User: The target is an HTH hxlR-type domain-containing protein from Bacillales: MALSRKKPCEELSKLEKILISIDGRYTPLLILALEKNHRFSDLLRRLPEANKQSLSTALKQLIKYEIVFKDVIKESAPQHIEYGLTEKGKRVRGVLLQMSEIL

The starting binder is an antibody Fv: VH: QVQLVQSGGEVKKPGASVKVSCKASGYSFENYYLSWVRQAPGQGLEWMGWIYKYLDETKYAQKVQGRVSMTIDTHTSTANMELRSLRSDDTAVYYCAKMPKDTGYQRYRDPSNVWGQGTTVTVSS VL: DVVMTQSPLSLPVTLGQPASISCRSSQSLLHSNGNTYLSWFQQRPGQSPRRLIYKASNRASGVPDRFSGSGSGTDFTLKISRVEAEDVGVYYCMQDLQPPFTFGGGTKVEIK

Backbone model:
Amino acid sequence: MALSRKKPCEELSKLEKILISIDGRYTPLLILALEKNHRFSDLLRRLPEANKQSLSTALKQLIKYEIVFKDVIKESAPQHIEYGLTEKGKRVRGVLLQMSEIL
Amino acid sequence: QVQLVQSGGEVKKPGASVKVSCKASGYSFENYYLSWVRQAPGQGLEWMGWIYKYLDETKYAQKVQGRVSMTIDTHTSTANMELRSLRSDDTAVYYCAKMPKDTGYQRYRDPSNVWGQGTTVTVSS
Amino acid sequence: DVVMTQSPLSLPVTLGQPASISCRSSQSLLHSNGNTYLSWFQQRPGQSPRRLIYKASNRASGVPDRFSGSGSGTDFTLKISRVEAEDVGVYYCMQDLQPPFTFGGGTKVEIK
């Protein structure tokens, strides 16, 4: 089968977009860790192999793809910010949990 | 307690550039969209663009695209808007504004809106 | 660009009486998240604008309850139930659904 310059069908394009949105070591792990809303420090403790920059980068990616939401509860010192899954993010988490059961 | 204080008014010639600064207190630029809005004499409000530091996102209105730069320095809590190649129709009062926007991925418990006092820029030959 | 059209352009009012300002958008301001991204701003003479209403019907913090917003889709209304002297100024609607954010032309409210 020869692949051409044609665009993939709509289903393959959607799959590619979701795979890109969770690309990276920590993005799927963050989605799994967000069974409920957490502060950044909670997530860092749950993913001890991640450093602050790696985790922050992964969170920003997931927010840009609308998988994670950032909830600014209190903006003044001390700040209170929590992260959680959007409805899209909850659906992605369900799929990831099913994938983890394969192994 | 949230305040935005802007730099003073300026008189410029056509073809010059202007930089308007906006200093924040009681507010972190990182967590909110900061908009720039201008108002020509006797005219309504015109949105020029916004910057969102947390995601490094910047968006400019088409009318000023290519002539405007918006930046935030978190160390000094100062935002800057630079408008280049000034024309007489750029004469306006320029405002910076904290404009929280709820989306599916950004949520704010305090939707308060804070505007700077305005900076008059006059472009005359 | 989303065009925002306000009416009337000028609204002379009597103290203590109600006032109503209309705003129409060239396309729906309803987002897929269920929110409607329409704001109302007040600009008193010589002052910076301040937001009165966000997401069509929510009063911003510190805004008196005599101000209310309503409407959906493309048609929106700002009401002042009992006009006070401090309500003199120009009122603007704005869409913040999508950049470029756009303002209506303004409605000047004056006491007659």
């Amino acid at each position: 089968m020869a692949l051409s310059r044609k665009k993939p069908c709509e289903e393959l394009s959607k799959l590619e977009k979701i795979l890109i949105s969770i690309d990276g070591r920590y993005t799927p792990l963050l989605i799994l860790a967000l069974e409920k809303n957490h502060r950044f420090s909670d997530l860092l403790r749950r993913l001890p192999e991640a450093n602050k920059q790696s985790l922050s980068t992964a969170l920003k990616q997931l927010i840009k793809y609308e998988i994670v939401f950032k909830d600014v509860i209190k903006e003044s010192a001390p700040q209170h910010i929590e992260y959680g899954l959007t409805e899209k993010g909850k659906r992605v988490r369900g799929v990831l949990l099913q994938m983890s059961e394969i192994l | 307690q949230v305040q935005l204080v802007q730099s003073g008014g300026e008189v410029k010639k056509p073809g010059a550039s202007v930089k308007v600064s906006c200093k924040a207190s009681g507010y972190s630029f990182e967590n909110y969209y900061l908009s720039w809005v201008r108002q020509a004499p006797g005219q309504g409000l015109e949105w020029m663009g916004w910057i969102y530091k947390y995601l490094d996102e910047t968006k400019y209105a088409q009318k000023v695209q290519g002539r405007v730069s918006m930046t935030i320095d978190t160390h000094t809590s100062t935002a800057n808007m630079e408008l280049r190649s000034l024309r007489s129709d750029d004469t306006a009062v320029y405002y910076c504004a904290k404009m929280p926007k709820d989306t599916g991925y950004q949520r704010y418990r305090d939707p308060s809106n804070v505007w700077g006092q305005g900076t008059t820029v006059t472009v005359s030959s | 660009d989303v065009v925002m059209t306000q009416s009337p352009l000028s609204l002379p009012v009597t103290l203590g009486q109600p006032a109503s300002i209309s705003c129409r958008s060239s396309q729906s301001l309803l987002h897929s998240n269920g929110n409607t991204y329409l704001s109302w701003f007040q600009q008193r003479p010589g002052q910076s604008p301040r937001r009165l209403i966000y997401k069509a019907s929510n009063r911003a913090s510190g805004v008196p309850d005599r101000f209310s917003g309503s409407g959906s889709g493309t048609d929106f209304t700002l009401k002042i139930s009992r006009v006070e002297a401090e309500d003199v100024g120009v009122y603007y609607c704005m869409q913040d659904l999508q950049p470029p954010f756009t303002f209506g032309g303004g409605t000047k409210v004056e006491i007659k």

Where do they meet?

Expert: The heavy chain (HC) makes the contacts, with none from the light chain (LC). Its CDR-H3 pairs backbone to backbone with the target's V68 to K74 strand, CDR-H2 rests against helix residues K60 and I63, and CDR-H1 approaches the loop around E75. Numbering is sequential along each chain, and residues without a chain label are the target's. All structures and binding effects here are computed, so however plausible, they remain unmeasured.

User: With HC Y27E and E30T, is the starting design predicted to hold the target more firmly?

Expert: No, about as firmly as before. HC Y27 only grazes E75, the glutamate only grazes A77, and HC position 30 has no steady contact either way. These peripheral side chains seem to contribute little here, and the start remains the working design.

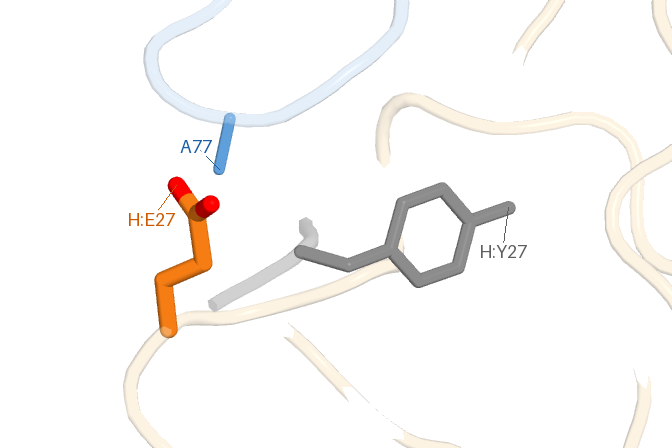
HC Y27E near target A77, with the old side chain gray, the new one orange and target residues blue. These views use one predicted model apiece and draw its polar contacts as dashes; the discussion ignores those that don't recur across predictions.

User: Is it true that HC Y32K, K98H and R109K leave predicted binding unaffected?

Expert: Yes, essentially. HC K32 replaces ring packing on E75 with a salt bridge, perhaps making up for the one HC H98 loses. HC K109 gives up arginine's contacts with D71, V72 and I73, but the pose shifts and finds others, including HC Y105 on F69 and T86. The working design stays.

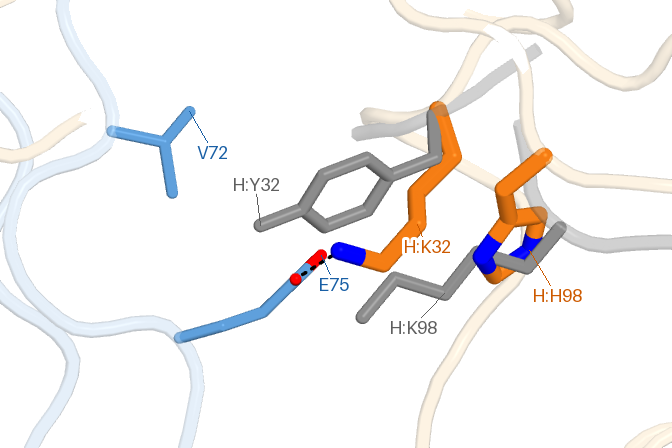
HC Y32K and K98H with target V72 and E75.

User: True or false: with HC Y54W and R107W, predicted binding falls below the working design's.

Expert: True, so both are dropped. HC W54 still packs on K60, I63 and K70 but loses a backbone hydrogen bond to K60. HC W107 keeps the strand pairing and adds a hydrogen bond to D71. Tryptophan's bulk or the lost positive charge near D71 may be responsible, though the contacts don't settle it.

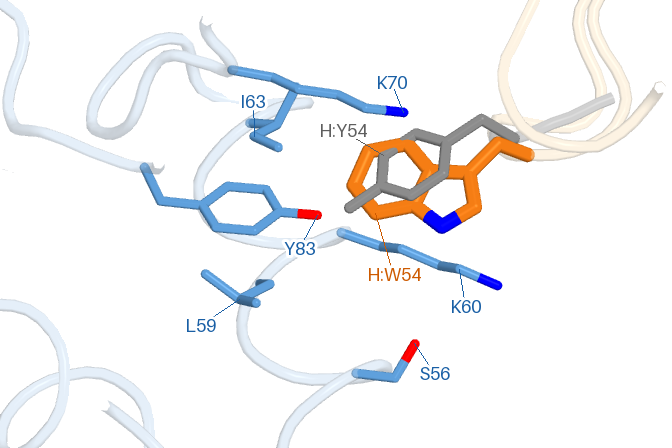
HC Y54W among target K60, I63, K70 and Y83.

User: Is predicted binding gained or reduced with HC N31A and L55M?

Expert: Reduced, and neither is kept. Alanine cannot make HC N31's side-chain hydrogen bond to K70. HC L55 packs on K60, I63 and K64, whereas methionine holds only K64. Branched leucine may fit this helix face better, but either change could account for the drop.

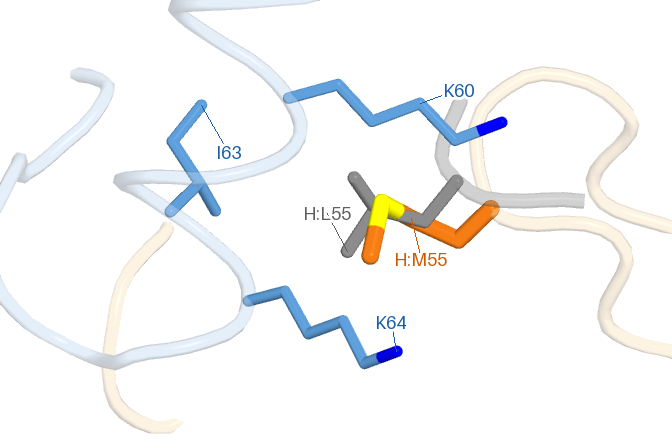
HC L55M beside target K60, I63 and K64.

User: Up, down or flat: modelled binding after HC Y54F, K101Y and Y108H?

Expert: Up, and all three enter the working design. HC F54 keeps the packing on K60, I63 and K70 without the backbone bond to K60. HC H108 packs on V72 as tyrosine does, and HC position 101 still has no steady contact. Salt bridges appear from HC E30 to K60 and HC R107 to D71, so the benefit may be indirect, with no single change credited.

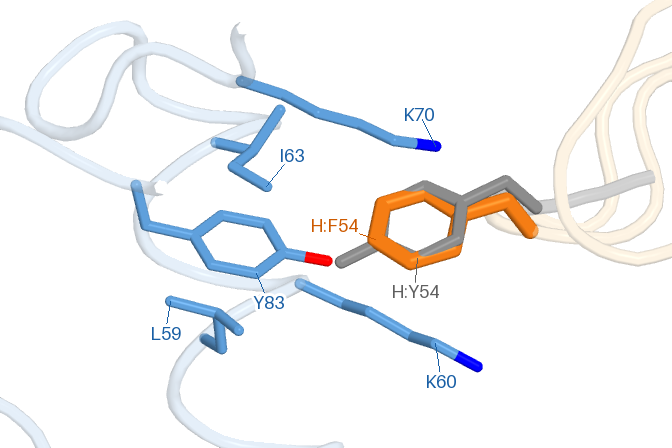
HC Y54F among target K60, I63, K70 and Y83.

User: Would HC N31D, F54Y and H108Y be a predicted gain or loss?

Expert: Neither, so the working design stands. The restored tyrosines pack just as the rings they replace do, suggesting both sites accept either ring. HC N31's backbone bond to K70 and packing on I81 give way to an aspartate that merely brushes K70 and Q79, and the HC E30 salt bridge goes, at no clear net cost.

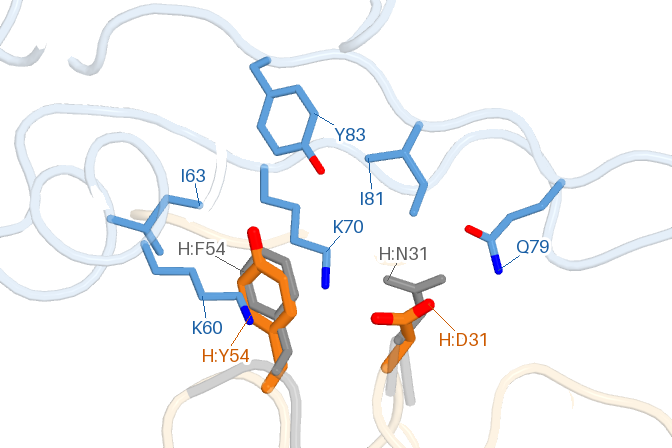
HC F54Y and N31D with target K60, I63, K70 and Q79.

User: Would HC Y105F and R109Y give a firmer predicted hold?

Expert: No, a far weaker one, and both are discarded. HC F105 moves from E66 to F69 and T86, losing its backbone bond with K70. HC Y109 loses arginine's salt bridge to D71, backbone bond with V72 and packing on I73. Loosening both ends of the strand pairing together probably explains the large drop.

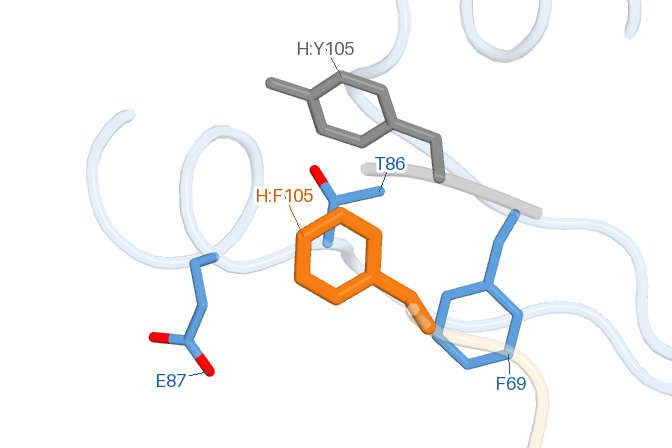
HC Y105F near target F69, T86 and E87.

User: Does HC S112E leave predicted binding unaffected?

Expert: No, binding rises, and the change joins the working design. Serine hydrogen-bonds to E75 through both backbone and side chain. Glutamate keeps the backbone bond, packs on E75 and reaches S76 with a new hydrogen bond, while HC H108 also settles against E75. The longer reach apparently outweighs having two negative charges close together.

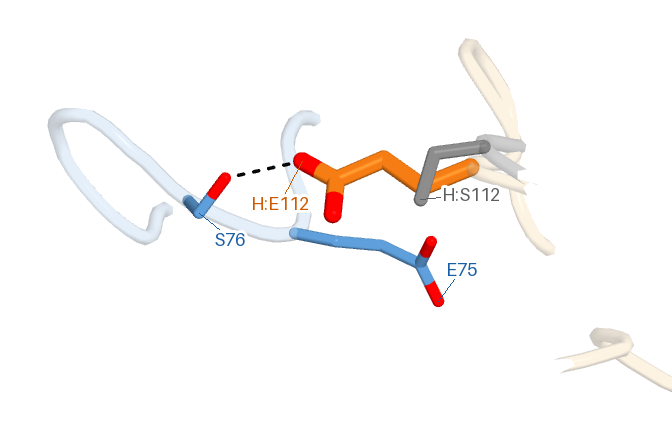
HC S112E beside target E75 and S76.

User: True or false: with HC S28I and K53P, the design is expected to bind less well.

Expert: False; it is expected to bind better, and both carry forward. HC S28 has no steady contact, but isoleucine packs on Q79, which HC N31 and Y32 now engage too. HC position 53 has no steady contact before or after, though proline may stiffen CDR-H2. The cluster around Q79 plausibly outweighs losing the HC E30 salt bridge, but the two changes cannot be separated.

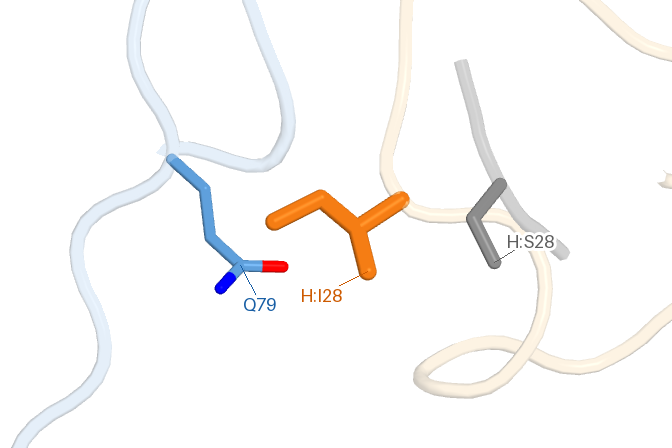
HC S28I beside target Q79.

User: Do HC L55F and R109K raise or reduce predicted binding?

Expert: They reduce it sharply and are left out. HC K109 keeps the V72 backbone bond and I73 packing but loses the D71 salt bridge. HC F55 adds K64 to leucine's contacts, while neighboring HC F54 comes off K70. Since that lysine is tolerated in the earlier, shifted pose, the larger ring may share the blame.

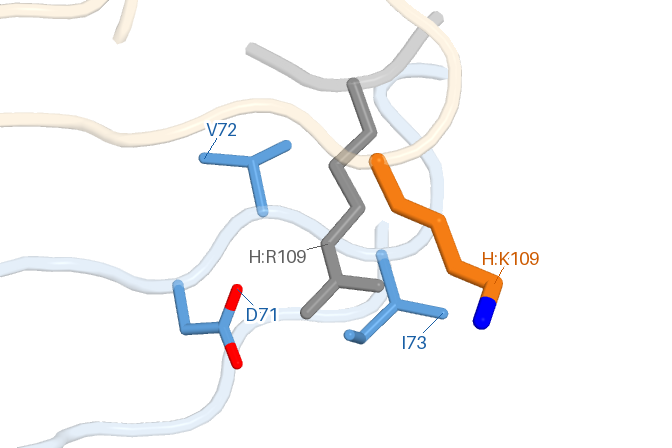
HC R109K with target D71, V72 and I73.

User: Is modelled binding up, down or flat after HC G26N and T103Y?

Expert: Far down, so the working design is unchanged. HC G26 and T103 lightly touch S76 and F69 respectively, and neither replacement makes steady contact. HC Y32 also loses its hold on Q79. Replacing a flexible glycine or adding a bulky ring may distort the loops.

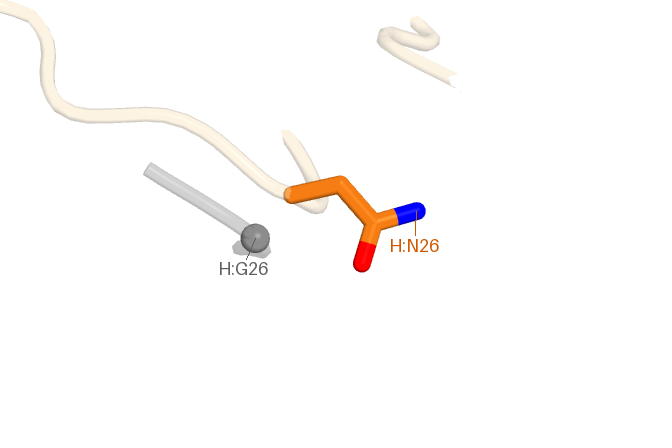
HC G26N, with no target residue close enough to be drawn.

User: Are HC G104A and Y105R a predicted gain or loss?

Expert: Neither, and they are not adopted. HC A104, like glycine, only skims the surface. HC R105 preserves tyrosine's packing on I63 and E66 and its backbone bond with K70, and adds K64. Arginine's long chain seems able to stand in for the ring.

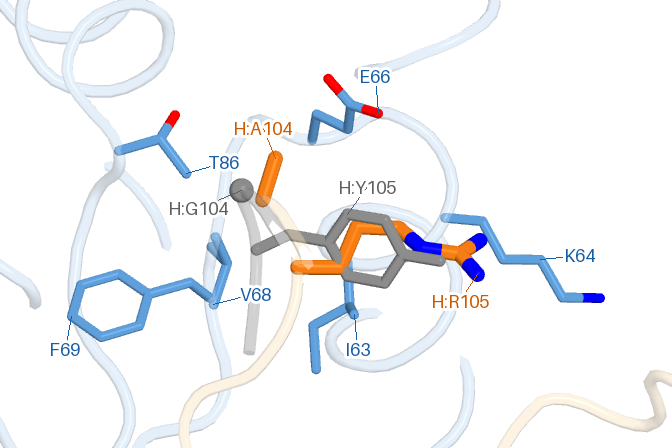
HC Y105R and G104A with target I63, K64, E66 and F69.

User: With HC H108Y and E112L, is the predicted grip firmer?

Expert: No, less firm, so both are set aside. HC Y108 adds E75 to its V72 packing. HC L112 keeps the backbone bond and packing with E75 and removes the like-charge pairing, but cannot hydrogen-bond to S76. HC Y32 also loses contacts with E75 and Q79. Since the tyrosine is tolerated in an earlier design, leucine is the likelier cause.

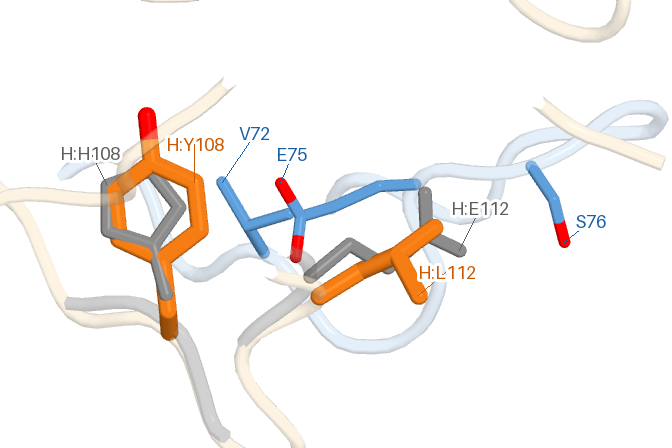
HC E112L and H108Y with target V72, E75 and S76.

User: Is predicted binding unaffected by HC N31S, P100D and T103S?

Expert: No, it drops steeply, and none is kept. In the working design, HC N31 hydrogen-bonds to K70 and Q79, while HC P100 and T103 just brush E75 and F69. The new complex cannot be placed reliably, so its contacts are unknown. Swapping a rigid proline for an acid near E75 is one possible cause.

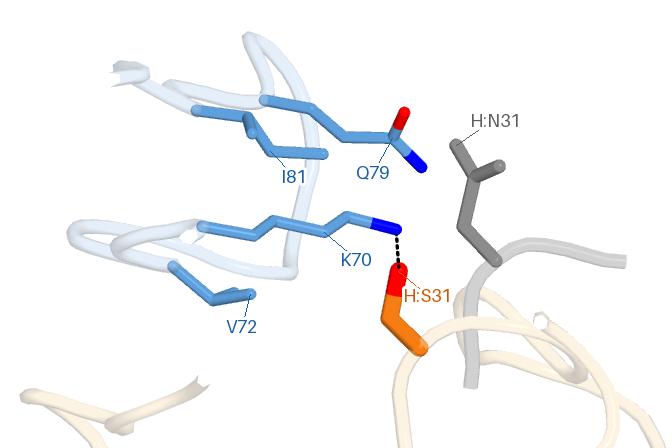
HC N31S with target K70, V72, Q79 and I81.

User: True or false: with HC L55Y, predicted binding is worse than the working design's.

Expert: True, by a wide margin, so leucine stays. It packs on K60 and I63, whereas tyrosine yields no trustworthy pose. This lone change, alongside the methionine and phenylalanine designs, suggests that the helix face prefers a compact, branched side chain.

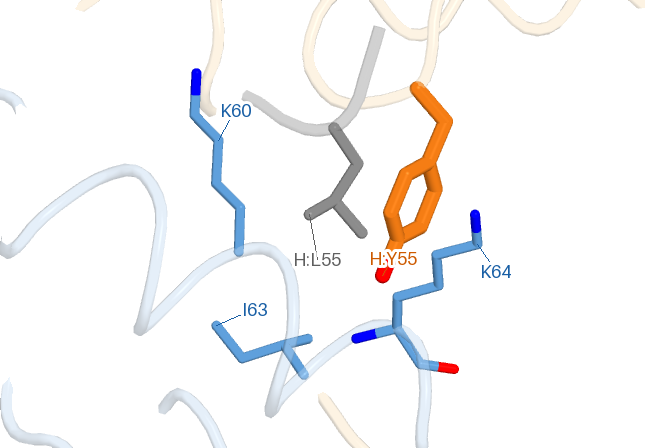
HC L55Y with target K60, I63 and K64.

User: Is predicted binding gained or reduced with HC Y32T and Y52Q?

Expert: Greatly reduced, and both are dropped. HC Y32 packs on and hydrogen-bonds to both E75 and Q79, and HC Y52 hydrogen-bonds to K70. The smaller replacements may fail to span those gaps, but the pose is too uncertain to say.

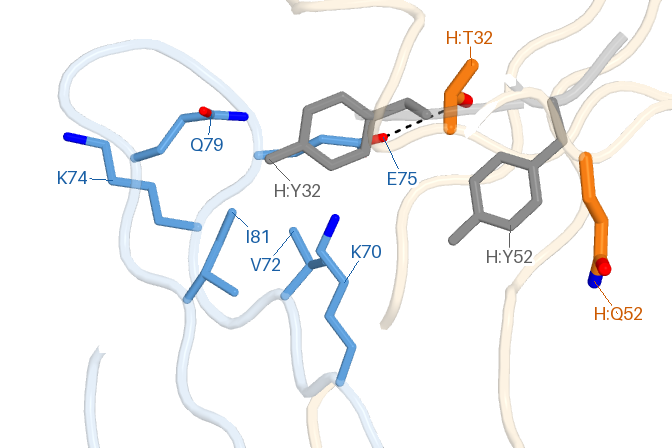
HC Y32T and Y52Q with target K70, E75 and Q79.

User: Which design is best overall?

Expert: The one carrying HC S28I, K53P, Y54F, K101Y, Y108H and S112E. It has a confidently modelled interface and is predicted to bind far better than the start: VH: QVQLVQSGGEVKKPGASVKVSCKASGYIFENYYLSWVRQAPGQGLEWMGWIYPFLDETKYAQKVQGRVSMTIDTHTSTANMELRSLRSDDTAVYYCAKMPYDTGYQRHRDPENVWGQGTTVTVSS VL: DVVMTQSPLSLPVTLGQPASISCRSSQSLLHSNGNTYLSWFQQRPGQSPRRLIYKASNRASGVPDRFSGSGSGTDFTLKISRVEAEDVGVYYCMQDLQPPFTFGGGTKVEIK

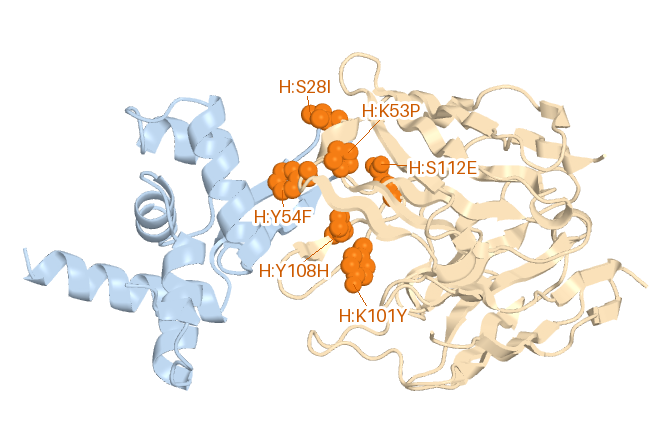
The final complex, target pale blue and binder pale orange, with changed side chains as orange spheres.

User: What does this target want from a binder?

Expert: The predictions favor backbone pairing from HC positions 105, 107 and 109 to K70 and V72, with tyrosine or arginine at 105, arginine at 107, and arginine at 109 bridging to D71. Against the helix, they favor HC phenylalanine or tyrosine at 54 and leucine at 55, with HC Y52 bonding to K70 nearby. Around E75, S76 and Q79, they favor HC I28 for packing, HC N31 and Y32 for hydrogen bonds, HC K98 for a salt bridge and HC E112 for polar reach.

The clearest thing to avoid is tyrosine at HC 55. More tentatively, because the changes come in combinations, the predictions disfavor other replacements there, tryptophans at HC 54 and 107, leucine at HC 112, removing both tyrosines at HC 32 and 52, and altering the lightly touching HC G26, P100 and T103.